# Designing a three-stranded binder against an ABM domain

The target is an ABM domain-containing protein from Pseudomonadota, possibly shown here as one domain of a longer chain. ABM domains are small folds found in many bacterial enzymes.

Target sequence: MFLLLAELNAAPSATREVENILKGLVEVARSESGNLAYAVHRQQESATAFVLYELYRDRAACNEHLASTPVQQALKRFEHLLAAPPRIVFCDTVAAAGVG

The binder is an 83-residue minibinder.

Starting design: GKSEDFLITVDFKDSEGYSFFALFILEISDEDKLVGYLPLGVFIYEDGKNISDKLSDEERKEIAEEYVLKNKDKFIKKAKKLQ

In silico complex, binder last:
């Protein structure tokens, strides 16, 4: 499996808007057969930081998600809403339980 | 020939001190040649302040594409090393 792990730091004035966009992306992921899990979290120690856990069948499924129209539109909005660049880590799954 | 798509992050500073962060899909052939690229998003910061709206979407993407093309061997290696 292929993991995209991301940290998004919203500008303080944009936190609710970023959260709402991310909730919409969860709904987009529900229709994507290549997505195995899509979870949006708030960091416990930050009012503005979100952690995204995006698990895909493979790299191609992740690429297809990121290139899709709704995700590209979300990225365009994030370009003006994030206080810092996204932190993104790509991972190959070594072992998993409770997935797929 | 055959090619594959790779997801990468691109970070750089320009000569004026602006910090660029970009997300790309790169299409790389089995002969390690860059045969396509798609910028997915481009963010600009100055001293920790988001200034991405200072440029249009097209202008941000053009700058990031130029940087990737000037440094394509670096990004081909990055994409294949991560995969």
């Amino acid at each position: 499996m292929f993991l995209l792990l991301a940290e998004l730091n919203a500008a303080p004035s944009a936190t609710r808007e970023v959260e709402n966009i991310l909730k919409g992306l969860v709904e987009v992921a529900r229709s994507e057969s290549g997505n195995l899990a899509y979870a949006v979290h708030r960091q416990q120690e930050s009012a503005t930081a979100f952690v995204l856990y995006e698990l895909y069948r493979d790299r191609a499924a992740c690429n297809e998600h990121l290139a899709s129209t709704p995700v590209q539109q979300a990225l365009k909005r994030f370009e003006h809403l994030l206080a810092a660049p996204p932190r993104i880590v790509f991972c190959d799954t070594v072992a998993a339980a409770g997935v797929g | 020939g055959k090619s594959e798509d790779f997801l990468i992050t691109v970070d750089f500073k320009d000569s004026e001190g602006y910090s660029f962060f970009a997300l790309f899909i790169l299409e790389i052939s089995d002969e390690d040649k860059l045969v396509g690229y798609l910028p997915l998003g481009v963010f600009i910061y100055e001293d920790g302040k988001n200034i991405s709206d200072k440029l249009s979407d097209e202008e941000r993407k053009e700058i990031a594409e130029e940087y990737v093309l000037k440094n394509k061997d670096k990004f081909i290696k990055k994409a294949k090393k991560l995969q």

The site combines a helical surface (target R59, N63, L66, K76, F78, E79 and H80), a loop running from target L82 to P86, and strand residues I88 and F90. The binder covers it with three strands, the loop after them and its first helix. Greasy side chains fill the middle. Around them, binder E4 forms a salt bridge with target R59, and binder R60 forms one with target E79.

Structures and outcomes alike are computed, not measured, and whether any of these designs really binds is unknown. Each mutant is compared with the reference, the best design so far, and replaces it only if its predicted binding improves.

## The three strands across the site

The first mutant carries F21I on strand 2 and D53H in the loop after strand 3. Together they leave the binder's predicted hold on the target much looser than the reference's. In the reference, F21 lies against target P85 and P86, while the backbone of D53 hydrogen-bonds to target H80. The mutant's placement is too uncertain to read new contacts, so the model neither explains the loss nor assigns it to one substitution.

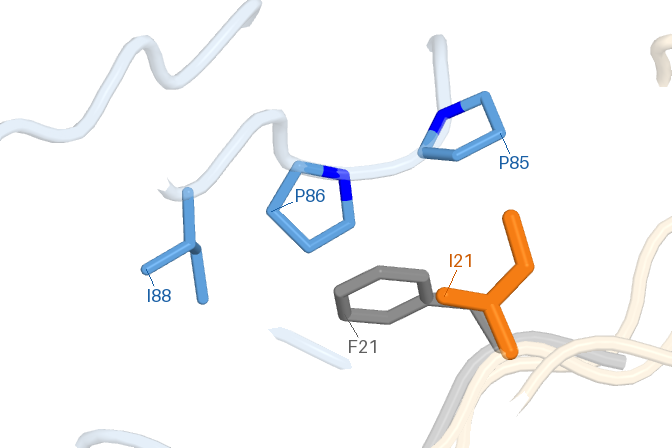
F21I in close-up, with the old side chain in gray, the new one in orange and target P85, P86 and I88 in blue. Each close-up shows one of several predicted models, with close polar atoms joined by dashes; only those that persist from model to model count as bonds in the text.

The next mutant combines F6L on strand 1 with L40F on strand 3. Versus the reference, the modelled binding advantage goes to the reference, by a wide margin. L6 still rests on target R59, but F40 leaves target L66 for Q72 and L75. Nearby, the D5 backbone loses its hydrogen bond to R59, and T9 and L23 lose their contacts with F90 and I88. A likely reason is that the larger ring at position 40 does not fit where leucine did.

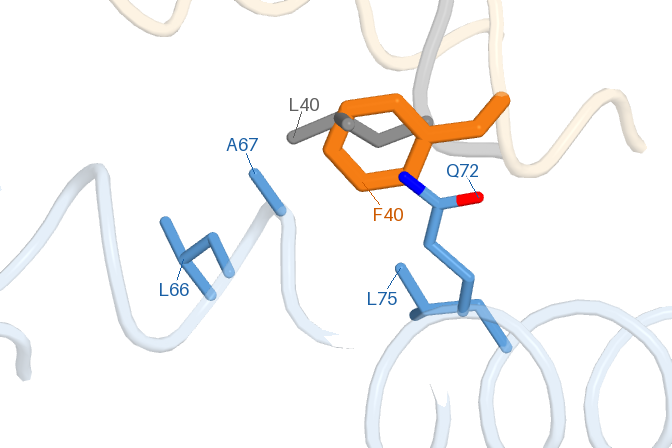
L40F in close-up, with target L66, A67, Q72 and L75.

L7D on strand 1 is paired with F43M on strand 3. The target is predicted to associate far less readily with this mutant than with the reference. D7 stays beside target L66 and F90, where L7 was, and M43 keeps F78, L82 and P86 but gives up E79. The D5 backbone also loses its bond to R59. Placing a charge against two hydrophobic residues probably hurts, though F43M may share the blame.

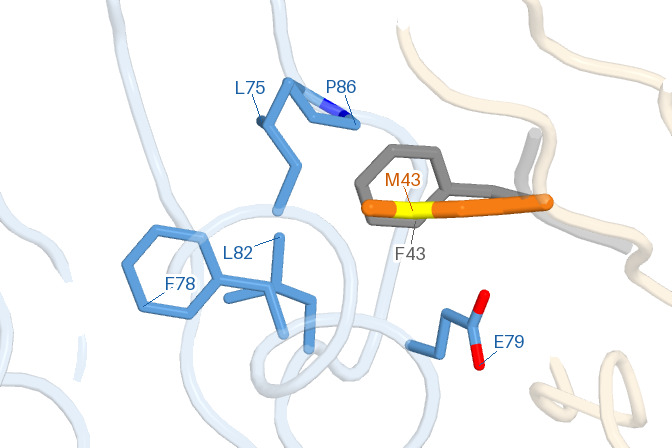
F43M in close-up, with target L75, F78, E79, L82 and P86.

## The strand 3 edge and the loops

Make L38T on strand 3 and N50L in the following loop, and predicted binding to the target goes down. L38 has only a marginal contact with target A67, and T38 has no lasting one. The side chain of N50 hydrogen-bonds to the backbone of target E79 and L82; L50 instead lies against E79, H80, L81 and L82. More surface is touched, but leucine cannot hydrogen-bond through its side chain, which may explain the loss.

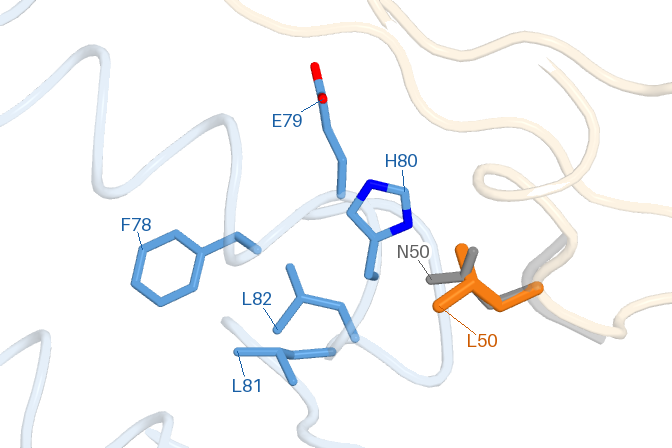
N50L in close-up, with target F78, E79, H80, L81 and L82.

G48Y, in the loop after strand 3, comes with Q83R at the binder's C-terminal end. The pair leaves the computed hold on the target much looser than the reference's. Position 48 grazes target A83 before and after. Q83 hydrogen-bonds to target R59 and lies against it, whereas R83 finds no stable partner. Two like-charged arginines would be expected to repel, a plausible cause, though G48Y is not cleared.

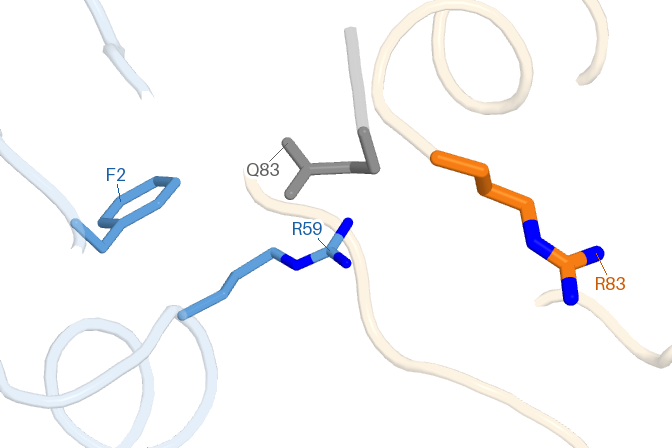
Q83R in close-up, with target F2 and R59.

L38M and G41A both fall on strand 3. Versus the reference, the predicted binding advantage goes to the mutant, and plainly so. M38 keeps the slight contact with target A67 that L38 had. G41 only brushes target E79, while A41 settles against it. The added methyl group may supply useful contact, but the two substitutions are not separated. Both carry forward, so the reference now contains M38 and A41.

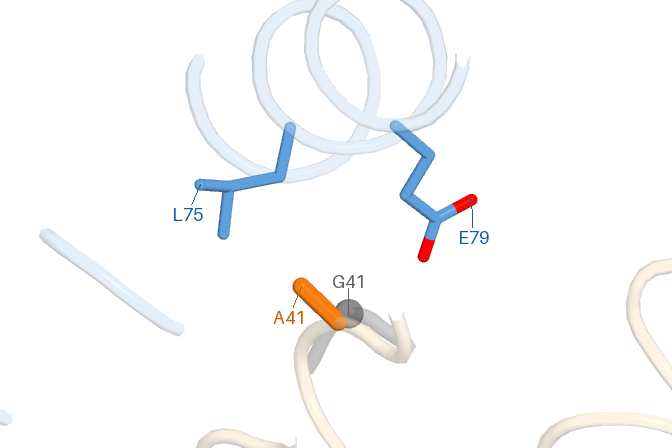
G41A in close-up, with target L75 and E79.

## The hydrophobic middle of strands 1 and 2

L23I on strand 2 joins L82V near the binder's C-terminus. The mutant is predicted to associate with the target about as readily as the reference, which therefore stays. I23 keeps L23's contact with target I88. The binder's L82 only grazes target D92, and V82 adds a similarly light touch on F90. Isoleucine has leucine's size and greasiness, which probably explains the even result.

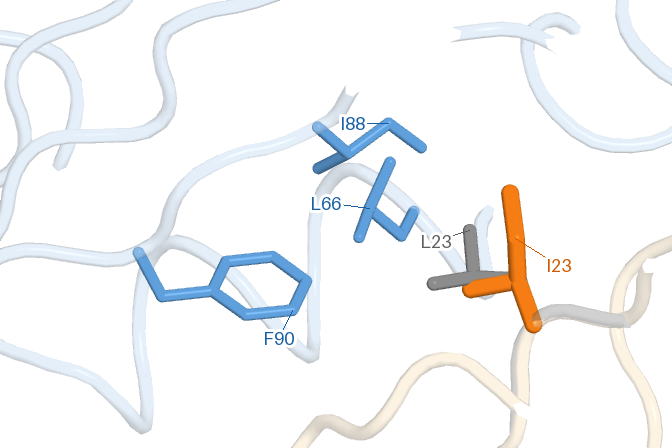
L23I in close-up, with target L66, I88 and F90.

With L7Y on strand 1 and L23N on strand 2, predicted binding goes down sharply. In the reference, L7 sits against target L66 and F90, and L23 against I88. The mutant's pose is not dependable enough to show what replaces them. A polar amide at position 23 is a poor match for hydrophobic I88, which may contribute, but L7Y changes at the same time.

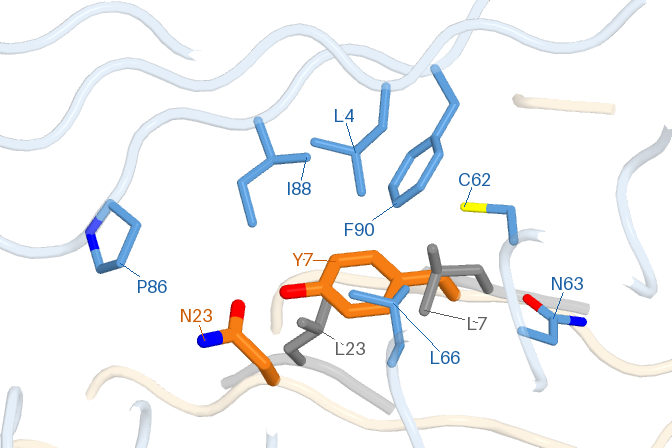
L7Y and L23N in close-up, with target L4, C62, N63, L66, P86, I88 and F90.

F21N on strand 2 is tried with G48W in the loop. They leave the modelled hold on the target far looser than the reference's. F21 now covers target P85, P86 and I88, while G48 lies at the margin near A83. Again the model gives no trustworthy placement for the new side chains. Asparagine is small and polar, so it probably suits this hydrophobic patch badly; the effect of G48W cannot be told apart.

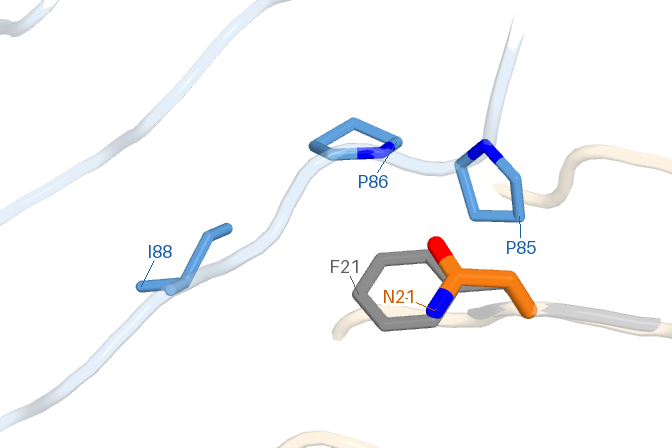
F21N in close-up, with target P85, P86 and I88.

## The acidic loop and helix

D53Q in the loop comes with D57E on the first helix. Versus the reference, the predicted binding advantage goes to the reference by a clear margin. The D53 backbone hydrogen-bonds to target H80, while Q53 only rests against that residue. D57 lies along target K76 with its negative charge near E79; E57 stays on K76 and gains a salt bridge with it. That gain does not rescue the mutant, and the contacts leave the reason open.

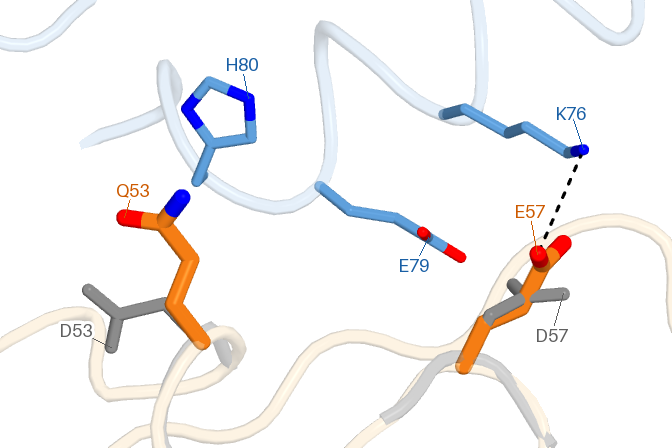
D57E and D53Q in close-up, with target K76, E79 and H80.

L40M on strand 3 is paired with N50E in the loop. The target is predicted to associate far less readily with this mutant than with the reference. M40 keeps target L66 and adds A67. E50 lies against target E79 but loses N50's hydrogen bonds to the backbone of E79 and L82. D53 gains a hydrogen bond to H80, while F21 loses I88 and A41 loses E79. Two glutamates side by side probably repel, although L40M may also matter.

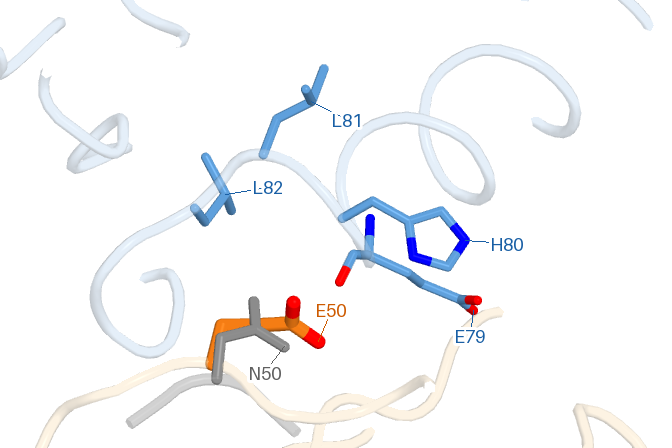
N50E in close-up, with target E79, H80, L81 and L82.

## Strand 1, strand 3 and the helix arginine

If L7H and T9W are made together on strand 1, predicted binding to the target drops steeply. H7 keeps L66 and F90, adds C62 and N63, and hydrogen-bonds to N63. W9 trades T9's contact with target F90 for P86 and I88. Meanwhile F21 loses P86 and I88, and I25 loses N63. The bulky tryptophan may be crowding out F21, since both reach the same target residues.

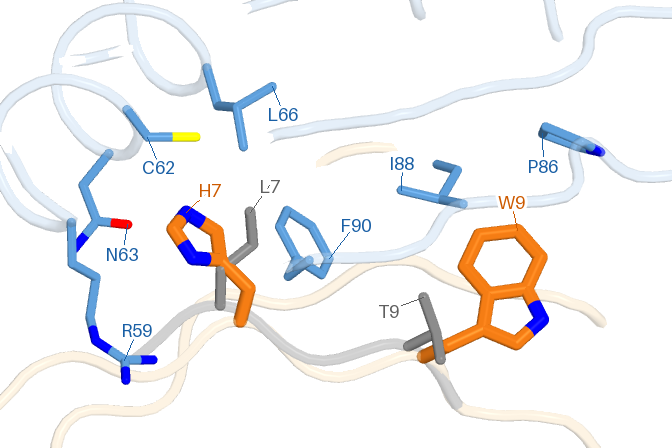
L7H and T9W in close-up, with target R59, C62, N63, L66, P86, I88 and F90.

L40E on strand 3 accompanies R60Y on the first helix. They leave the predicted hold on the target much looser than the reference's. L40 touches target L66; E40 turns to Q72, bonding through both backbone and side chain. R60 has a salt bridge with target E79, and Y60 has no steady contact. D57 gains a salt bridge with K76, but A41 loses E79. Losing the arginine's positive charge beside E79 is a likely cost, with L40E a possible second one.

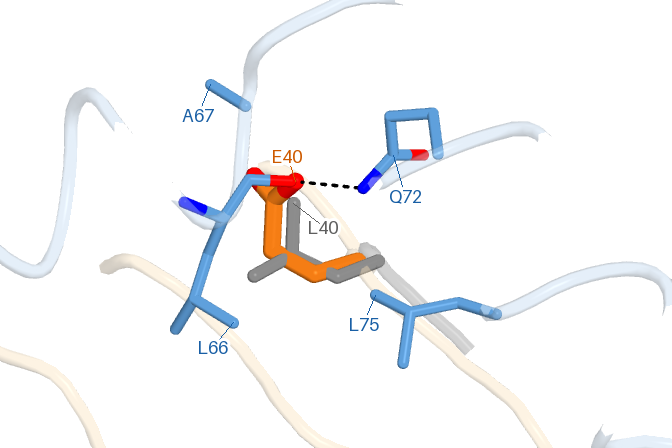
L40E in close-up, with target L66, A67, Q72 and L75.

F43W on strand 3 is tested with the binder's L82V. Versus the reference, the computed binding advantage goes to the reference, plainly though not hugely. W43 keeps all of F43's partners, target F78, E79, L82 and P86, and adds L75 and P85. V82 lies on target F90. Elsewhere, T9 moves from F90 to I88, F21 loses I88, and the D5 backbone loses its bond to N63. Tryptophan's extra bulk may disturb these neighbours even as it gathers contacts.

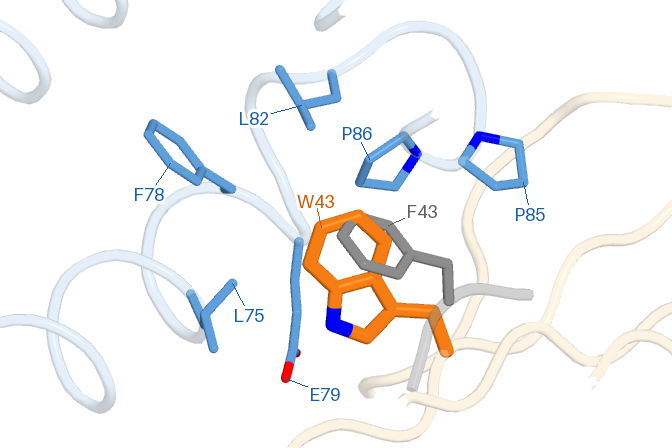
F43W in close-up, with target L75, F78, E79, L82, P85 and P86.

F6Y on strand 1 and I25T on strand 2 give a mutant predicted to associate with the target as readily as the reference, which is kept. Y6 holds the same place against target R59 as F6, probably because both are aromatic and similar in size. T25 loses I25's contact with target N63, and T9 loses F90. The model shows no net penalty for either loss.

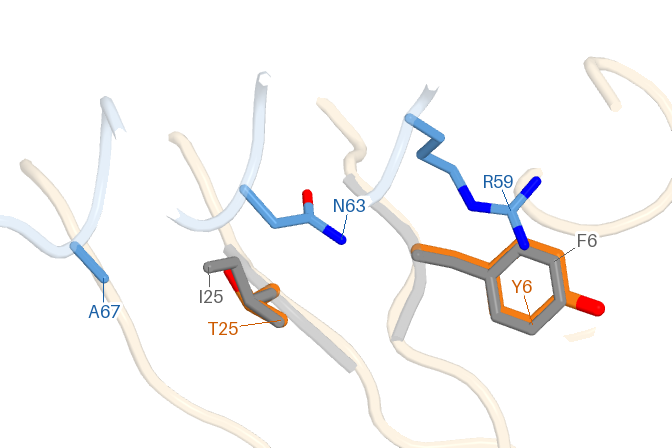
F6Y and I25T in close-up, with target R59, N63 and A67.

Make N50K in the loop and R60W on the helix, and predicted binding goes down by a clear margin. K50 keeps a hydrogen bond to the backbone of target E79 and lies against E79 and H80, but the one to L82 is gone. W60 finds no lasting partner in place of R60's salt bridge with E79. S52 also loses its bond to the E79 backbone, while D57 gains one to H80. The missing salt bridge is a reasonable suspect, but N50K is not excluded.

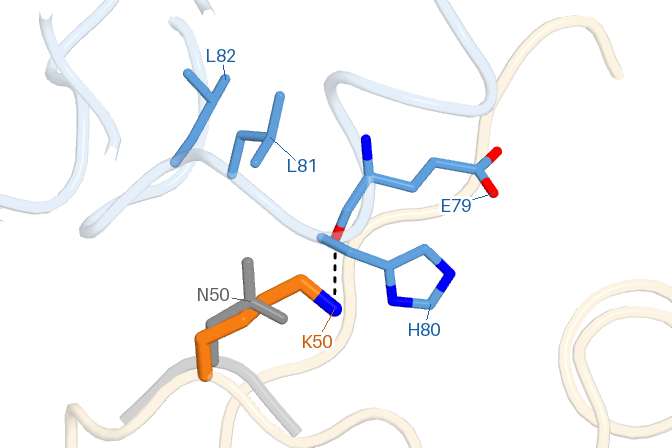
N50K in close-up, with target E79, H80, L81 and L82.

L7I on strand 1 is combined with F43H on strand 3. The pair leaves the modelled hold on the target far looser than the reference's. I7 keeps L66 and F90 and adds N63. H43 stays on target F78 and E79 and hydrogen-bonds to the L75 backbone, but it loses L82 and P86. The D5 backbone also loses R59, and F21 loses I88. Histidine is more polar than phenylalanine, which may weaken this greasy contact; the role of L7I is unresolved.

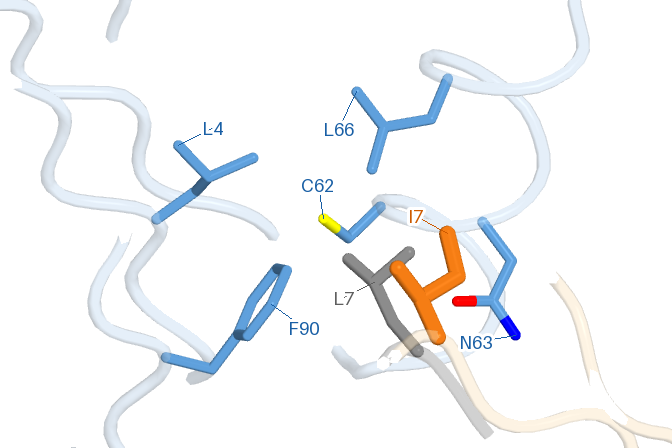
L7I in close-up, with target L4, C62, N63, L66 and F90.

D5E on strand 1 is paired with F21L on strand 2. Versus the reference, predicted binding is a tie, so the reference stands. The backbone of residue 5 keeps its bond to target R59 but loses N63. L21 holds P85 and P86 without I88, while T9 picks up I88. Leucine is still large and hydrophobic, which probably lets it serve on the proline patch.

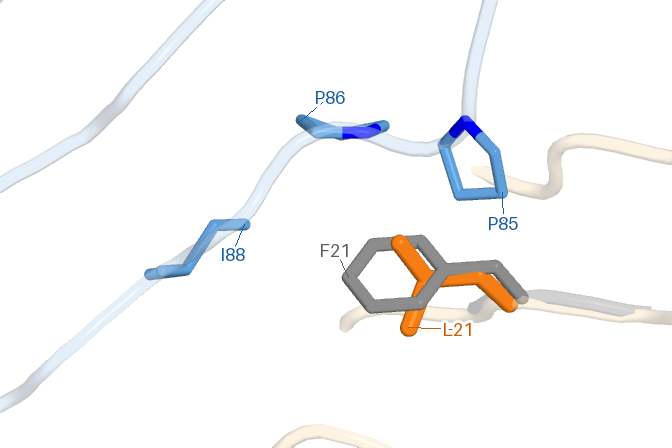
F21L in close-up, with target P85, P86 and I88.

L7P on strand 1 joins Y45F on strand 3. The target is predicted to associate more readily with this mutant than with the reference, by a clear margin. P7 gives up target L66, keeps F90 and adds F2 and R59. F45 stays on target A83, A84 and P85 but drops Y45's side-chain hydrogen bonds to the backbone of L82 and A84. T9 shifts from F90 to I88, and L23 gains F90. Proline's compact, greasy ring may suit its new neighbours, but Y45F is not tested apart. Both substitutions enter the reference.

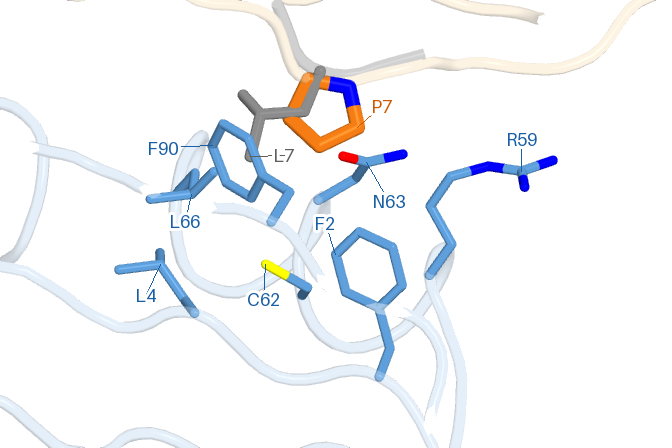
L7P in close-up, with target F2, L4, R59, C62, N63, L66 and F90.

## The finished interface

The best design overall is this last mutant, which carries L7P, L38M, G41A and Y45F. Its predicted binding is far better than the starting design's.

Final design: GKSEDFPITVDFKDSEGYSFFALFILEISDEDKLVGYMPLAVFIFEDGKNISDKLSDEERKEIAEEYVLKNKDKFIKKAKKLQ

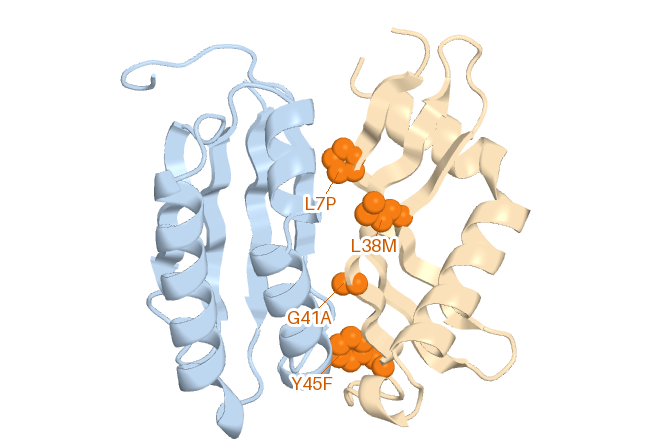
The whole final complex, with the target in pale blue, the binder in pale orange and the side chains that differ from the start as orange spheres.

## What this target wants from a binder

The predictions favor a greasy centre with a few well-placed polar partners around it. Most substitutions were made in pairs, so much of this advice is provisional.

Against target P85, P86 and I88, position 21 wants a large hydrophobic side chain. Phenylalanine serves and leucine holds even, while the mutants with isoleucine or asparagine fall far behind. Position 23 accepts leucine or isoleucine beside I88; asparagine looks risky. Position 43 is best left as phenylalanine over F78, L82 and P86, since the methionine, tryptophan and histidine mutants all lose ground. Position 40 favors leucine against L66, with phenylalanine, methionine and glutamate all appearing in much weaker mutants.

Position 7 is particular. Proline is in the best design, whereas aspartate, tyrosine, histidine and isoleucine all appear in mutants that fall far behind. Alanine at 41 and phenylalanine at 45 also belong to improved mutants. Positions 6 and 25 look more forgiving, at least toward tyrosine and threonine.

Around target E79, the predictions favor keeping R60 for its opposite charge and N50 for its hydrogen bonds to the target backbone. Leucine, glutamate and lysine at 50 all come with losses. Near target R59, keep E4's salt bridge, which no mutant tests, and avoid adding another positive charge. Bulky aromatics at position 48 are also best avoided, as both mutants carrying one do much worse. Above all, extra contacts alone are a poor guide: several mutants gain them and are still predicted to bind less well.